Researcher: The target is the Skp1_POZ domain-containing protein from Hymenolepis diminuta.

Target sequence: MRVKFRTSDKQIICLGNDVLSKMKLLRRYVDSERKYIEADEIIEDLPFLHSAEVQLIKRWCDLHKNNPENEKSAANDRAFFEQNRPYILNILDAAFKLEIDSLLDACILYLDDELQKGNFEEVWQRFFGLM

Starting minibinder: MSFEEKLEELLEEAREAVERVLEEVPEGDPDLKRERLIQEFEIFAIKVSEAAPGVPQAERAEAYRRMIRVILSQ

Predicted complex (target, then binder):
């Protein structure tokens, strides 16, 4: 099943079952409205998400398509968050609002690892950096 | 003091800090608001690490989840 959504920036995105199954909020919404959504022509609103955030989530879901818990999956998560480091809070917010538990957990674990590695020195420099 | 008792203290401090951010940041400056809230999360994370060295990662992750709820419930 594929459902079309309109984002806050008015972009039309299409989400299939592989992505929707991870988004508990949207899965419950689609299930409750399924008889009105089964046609491909219906477009639902996602006014709290920008299309860029949705594309990032789709990329993460693609990395987990077969979803085996192994070293390759963990390495893919680290690479994904490294590539998108400036958007970490945006990803957290989106995962929280959409109830994507696996993405939220992965993001929190990445942040914990980074803070343990760059704890006092990194945070100190960020807040009290050279004048 | 147990880690859970210290964590509750840190969460109350964090809640107060978030309230100050919301009071201090001008209406309509979402970039500054975001920057200030990121700073409060990082301060909280450091204090958690300092309060109990050797706390299991699952407990730190839960502490971060609770702080994120403080930030996002605003």
């Amino acid at each position: 099943m594929r459902v079309k959504f309109r984002t806050s920036d008015k972009q039309i995105i299409c989400l299939g079952n592989d992505v929707l199954s991870k988004m508990k909020l949207l899965r419950r919404y689609v299930d409750s409205e399924r008889k009105y959504i089964e046609a491909d022509e219906i477009i639902e609103d996602l006014p709290f998400l920008h299309s860029a955030e949705v594309q990032l989530i789709k990329r993460w879901c693609d990395l987990h398509k077969n979803n085996p818990e192994n070293e390759k999956s963990a390495a893919n998560d680290r690479a994904f968050f490294e590539q998108n480091r400036p958007y970490i809070l945006n990803i957290l917010d989106a995962a929280f609002k959409l109830e994507i538990d696996s993405l939220l957990d992965a993001c929190i674990l990445y942040l914990d690892d980074e803070l343990q590695k760059g704890n006092f020195e990194e945070v100190w420099q960020r807040f009290f950096g050279l004048m | 003091m147990s880690f859970e008792e210290k964590l509750e203290e840190l969460l109350e401090e964090a809640r107060e800090a978030v309230e100050r951010v919301l009071e201090e940041v001008p209406e309509g400056d979402p970039d500054l608001k975001r920057e200030r809230l990121i700073q409060e999360f990082e301060i909280f994370a450091i204090k958690v690490s300092e309060a109990a060295p050797g706390v299991p990662q699952a407990e730190r992750a839960e502490a971060y989840r609770r702080m994120i709820r403080v930030i996002l419930s605003q």

Modeller: Every structure and binding outcome here is a computational prediction, not a measurement.

Researcher: Tighter or looser binding after I43R+R60V+A61N in the binder?

Modeller: Looser, as predicted. Neither the starting design, our template, nor this mutant docks convincingly, so contacts cannot say why.

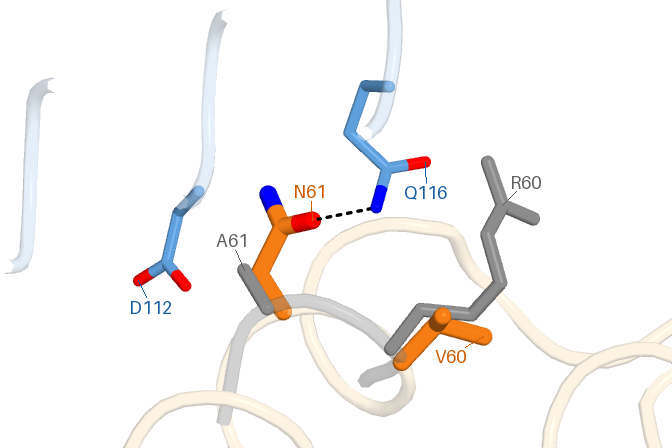
A61N and R60V near target Asp112 and Gln116, with the old binder overlaid on the new pose (old side chains gray, new orange, target residues blue). Here and below, any dashes link polar atoms that lie close in one sampled model; the text counts only contacts that most of the models share.

Researcher: Would R34Q+I38M+R60H help or hurt the interaction?

Modeller: Hurt, in the model. Binder helices 2 and 3 each give up an arginine, but with no reliable pose the cause is unclear.

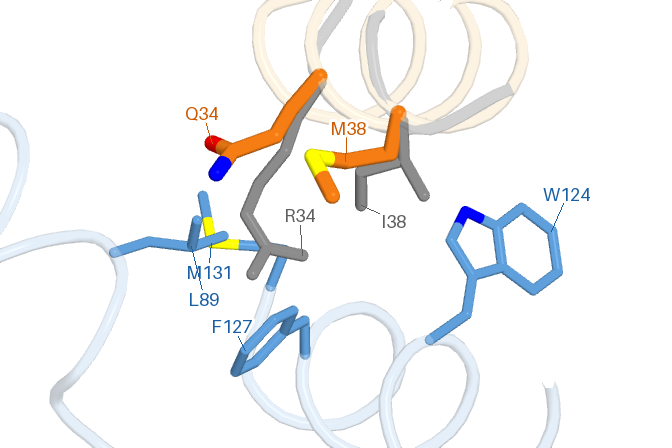
I38M and R34Q with target Leu89, Trp124, Phe127 and Met131, old binder overlaid on the new pose.

Researcher: Is E42A+Q57W+A61V likely to hurt?

Modeller: Yes, it likely does. Three nonpolar replacements across those two helices still leave the binder without a settled position.

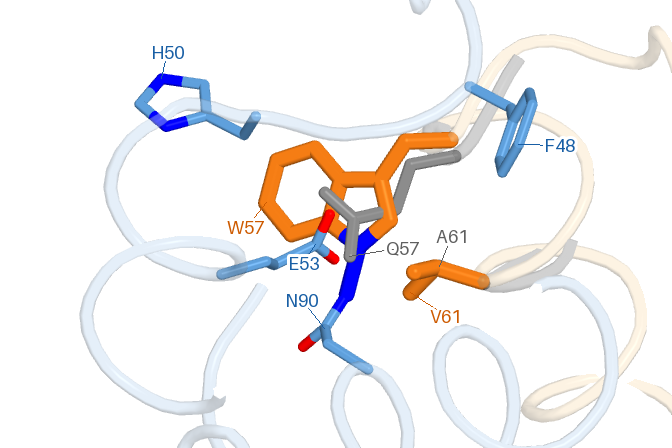
Q57W and A61V with target Phe48, His50, Glu53 and Asn90, old binder overlaid on the new pose.

Researcher: Which way does binding move with I46V+Q57F+L72Y?

Modeller: Downward, by prediction. A smaller side chain on helix 2 and two aromatics on helix 3 yield no dependable contacts.

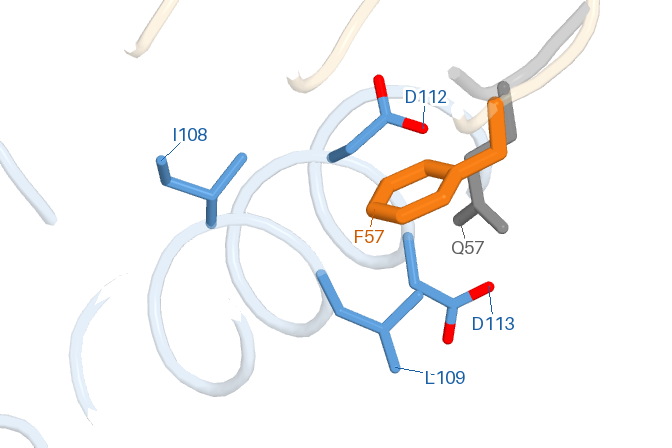
Q57F with target Ile108, Leu109, Asp112 and Asp113.

Researcher: Is F41R+R60Y likely to strengthen binding?

Modeller: No, it is expected to weaken it. Helix 2 trades a ring for a charge and helix 3 does the reverse, and docking remains uncertain.

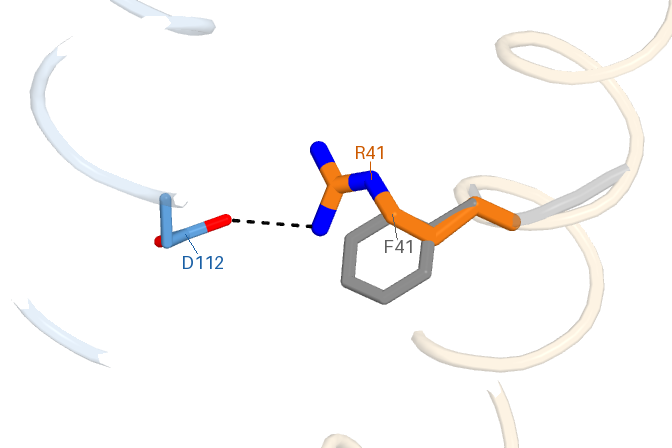
F41R with target Asp112, old binder overlaid on the new pose.

Researcher: Say whether E50K+R60K hurts or helps.

Modeller: It is predicted to hurt. Binder position 50 reverses its charge while 60 stays positive, again with no trustworthy pose to interpret.

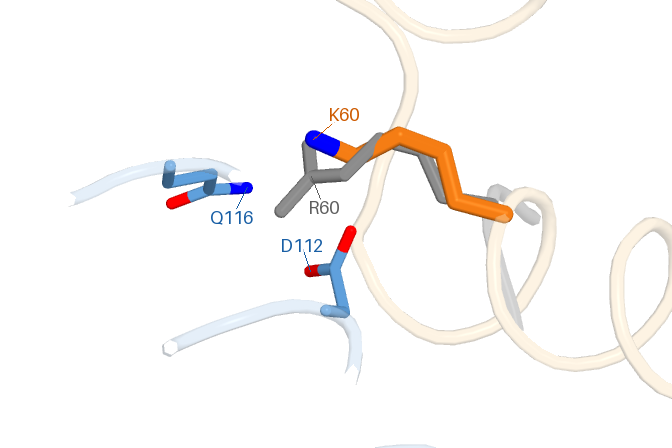
R60K with target Asp112 and Gln116.

Researcher: Tighter or looser after E42L+Q57R?

Modeller: Predicted tighter, and a defined pose appears. Binder Leu42, on helix 2, rests against target Phe128, a nonpolar partner that should suit leucine better than glutamate. Binder Arg57, on helix 3, forms salt bridges with target Asp112 and Asp113, which neutral glutamine cannot. It also lies against target Leu109 and hydrogen-bonds to its backbone. Either substitution may be responsible, and both enter the template.

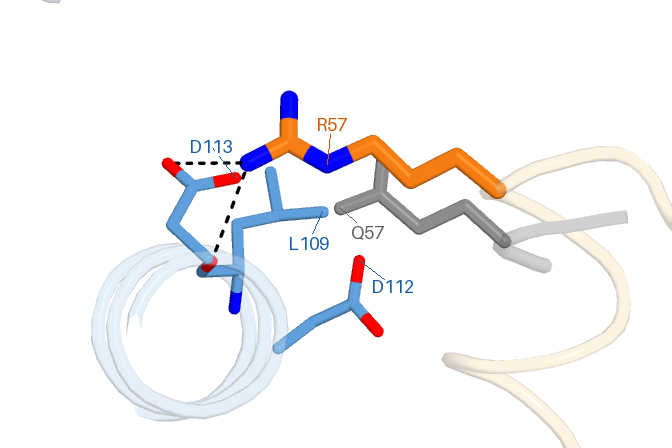
Q57R with target Leu109, Asp112 and Asp113.

Researcher: Would Y64R+L72T help or hurt?

Modeller: Hurt badly, the model says. In the template, binder Tyr64 lies against target Ile108 and Asp112, hydrogen-bonding to the latter, and binder Leu72 meets target Phe96. The mutant has no clear pose, perhaps because helix 3 gives up nonpolar surface at both places.

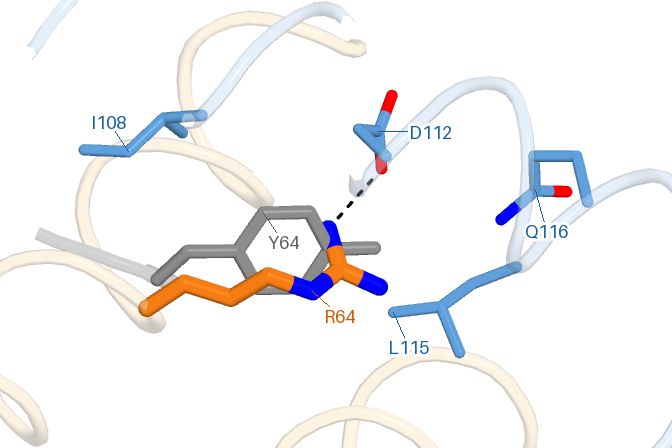
Y64R with target Ile108, Asp112, Leu115 and Gln116.

Researcher: Is R57M+R69M likely to hurt?

Modeller: Yes, a large loss is predicted, and docking becomes unreliable. Binder Arg69 only grazes target Phe96, so I suspect position 57 more: methionine cannot pair with the target's two aspartates.

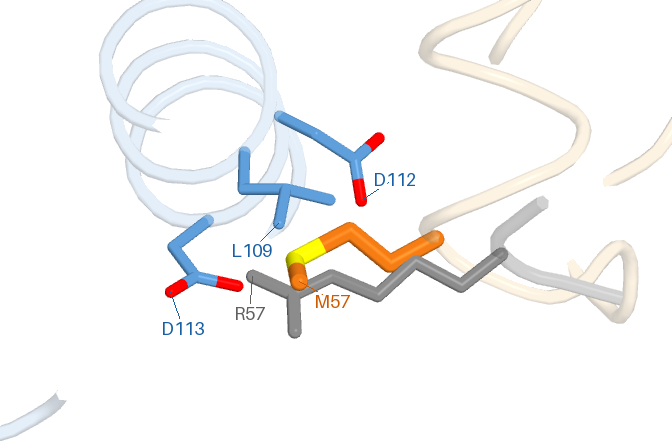
R57M with target Leu109, Asp112 and Asp113, mutant overlaid on the template's pose.

Researcher: Which way does binding move with I38R+I46D+A61V?

Modeller: Downward in the prediction. Binder Ile38 sits against target Leu89 and Phe128, and binder Ile46 against target Phe120, while binder Ala61 only brushes the target. Putting charges at two greasy contacts plausibly explains why the pose dissolves.

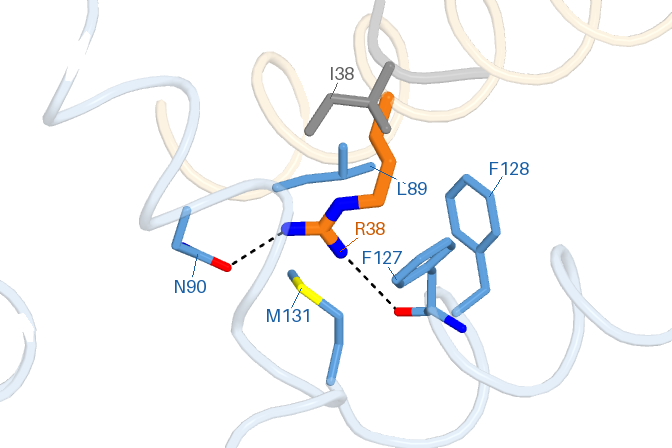
I38R with target Leu89, Asn90, Phe127, Phe128 and Met131.

Researcher: Is I46A+R57L+L72M likely to strengthen binding?

Modeller: No, it is expected to weaken it greatly, leaving no settled pose. The binder's side chain facing target Phe120 shrinks, the one facing Phe96 grows more flexible, and leucine cannot make the salt bridges of binder Arg57. Any of these could contribute.

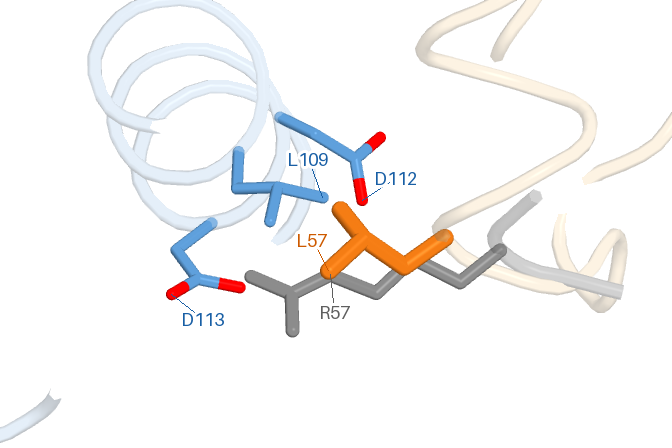
R57L with target Leu109, Asp112 and Asp113, mutant overlaid on the template's pose.

Researcher: Say whether I38V+R60Q hurts or helps.

Modeller: It hurts a great deal in the model, and the placement becomes uncertain. Valine offers target Leu89 and Phe128 one carbon less, and glutamine lacks the charge that links binder Arg60 to target Asp112. That salt bridge may be the bigger loss.

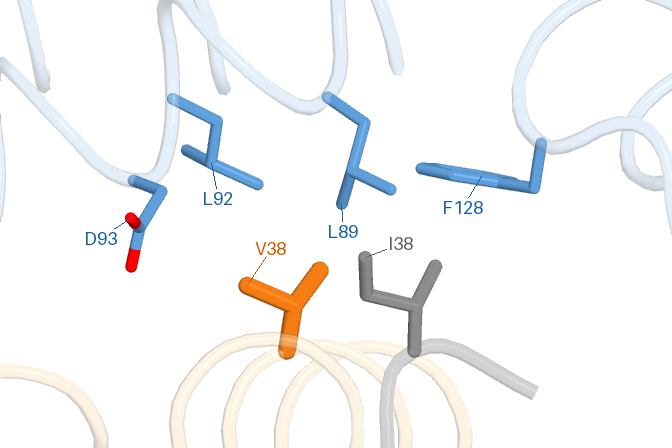
I38V with target Leu89, Leu92, Asp93 and Phe128.

Researcher: Tighter or looser after E35M+A45R+R57S?

Modeller: Much looser, by prediction, with no reliable docking. In the template, binder Glu35 touches target Met131 and binder Ala45 touches target Leu115. A bulky arginine may crowd that leucine, and serine at 57 has neither the reach nor the charge for the target's aspartates.

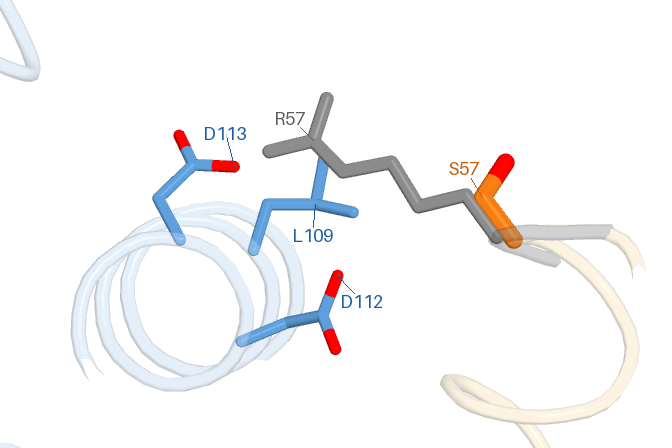
R57S with target Leu109, Asp112 and Asp113, mutant overlaid on the template's pose.

Researcher: Would L42A+I68K help or hurt?

Modeller: It is predicted to hurt. Binder Ile68, on helix 3, nestles among target Leu92, Phe96 and Ile108, probably a poor home for a charged lysine. Alanine at 42 also offers target Phe128 less surface than leucine. No clear pose survives.

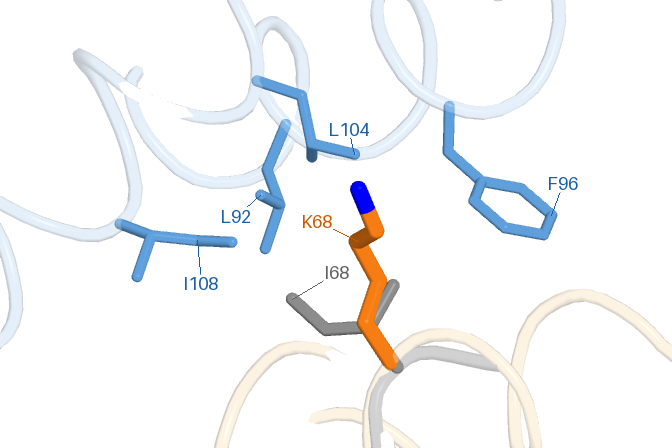
I68K with target Leu92, Phe96, Leu104 and Ile108, mutant overlaid on the template's pose.

Researcher: Is I68T+L72W+S73G likely to hurt?

Modeller: No, it is predicted to help greatly. Binder Trp72 spreads over target Leu92, Asp93 and Phe96, where leucine reached only Phe96. Binder Thr68 keeps just Leu92 of isoleucine's partners, and Gly73, in the binder's tail, grazes Phe96, where serine had no steady contact.

Elsewhere, binder Phe41 and Leu42 gain target Leu89, and binder Ile38 gains target Asn90, though binder Tyr64 loses its hydrogen bond to Asp112. The broad indole ring may drive the gain, with the smaller threonine making room, but no mutant separates them. All three substitutions join the template.

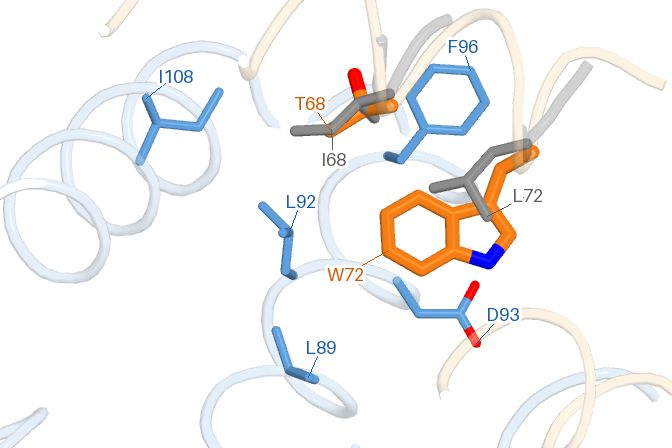
I68T and L72W with target Leu89, Leu92, Asp93, Phe96 and Ile108.

Researcher: Which way does binding move with L42M+R60N?

Modeller: Steeply downward in the model, and the pose is lost. Binder Leu42 now sits among target Leu89, Val123, Trp124 and Phe128, a cluster that unbranched methionine may fit less well. Binder Arg60 lies along target Asp112 and Gln116, and short, neutral asparagine cannot keep its salt bridge to the aspartate.

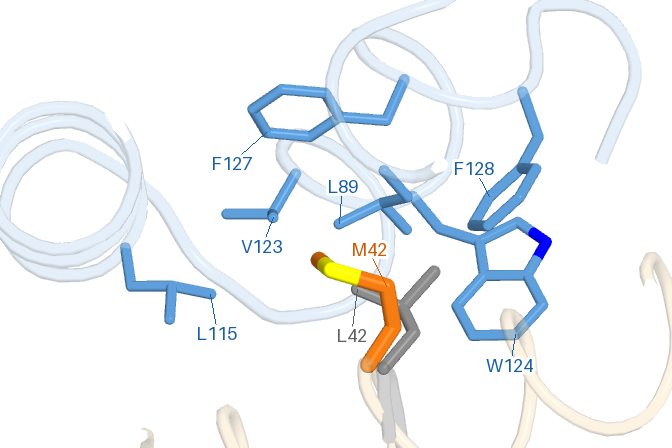
L42M with target Leu89, Leu115, Val123, Trp124, Phe127 and Phe128.

Researcher: Is R34Y+I43V likely to strengthen binding?

Modeller: No, a large drop is predicted, although the binder still docks. Binder Arg34, on helix 2, forms salt bridges with target Glu53 and Asp93, despite the like charge of target Lys97 nearby. Tyrosine merely brushes Asp93. Binder Ile43 rests on target Phe128, whereas valine only skims Trp124.

Binder Tyr64 regains its hydrogen bond, but binder Ile38 parts from target Asn90 and binder Ser49 from target Leu115. The lost charge pairing and thinner packing probably outweigh that bond.

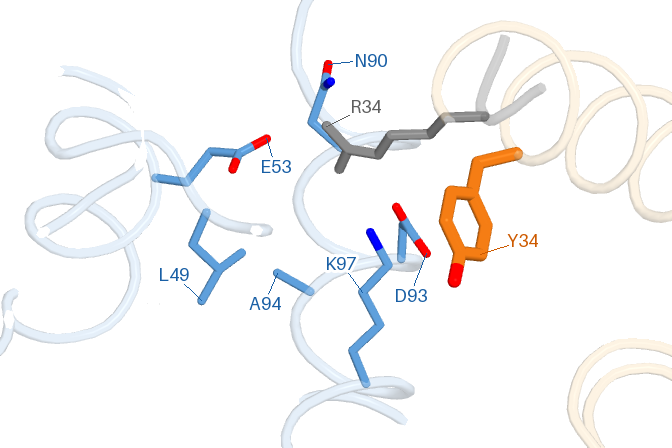
R34Y with target Leu49, Glu53, Asn90, Asp93, Ala94 and Lys97.

Researcher: Which design is best overall?

Modeller: The template carrying E42L+Q57R+I68T+L72W+S73G, which has a confidently modelled interface and is predicted to bind far better than the start.

Its sequence: MSFEEKLEELLEEAREAVERVLEEVPEGDPDLKRERLIQEFLIFAIKVSEAAPGVPRAERAEAYRRMTRVIWGQ

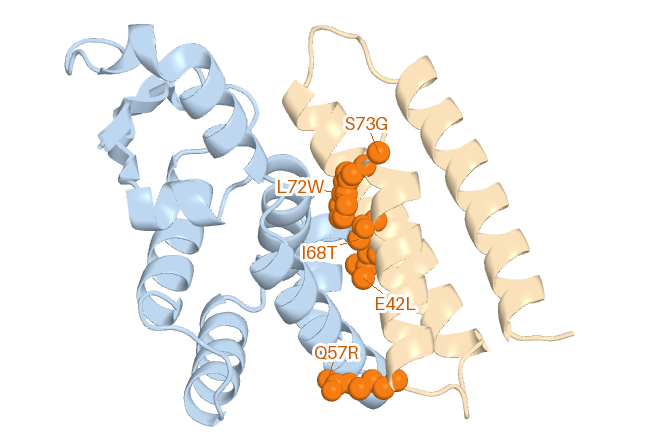
The final complex, target pale blue and binder pale orange, with side chains that differ from the start as orange spheres.

Researcher: What does this target want from a binder?

Modeller: The predictions favor two helices with a nonpolar face flanked by arginines. On binder helix 2, Ile38, Phe41, Leu42, Ile43 and Ile46 together cover a patch including target Leu89, Leu111, Phe120, Trp124 and Phe128. On binder helix 3, aromatics suit both ends of the nonpolar stretch: Tyr64 against target Ile108 and Leu115, and Trp72 against Leu92 and Phe96. A small, uncharged threonine fits between them at 68.

The target's acidic residues call for long, positive side chains. Binder Arg34 pairs with Glu53 and Asp93, Arg57 with Asp112 and Asp113, Arg60 with Asp112, and Arg65 with Asp105.

Since the substitutions come in groups, advice on any single position is an inference. Still, the predictions argue against neutralizing binder positions 34, 57 or 60, placing charges at 38, 42, 45, 46 or 68, or trimming the nonpolar side chains of helix 2.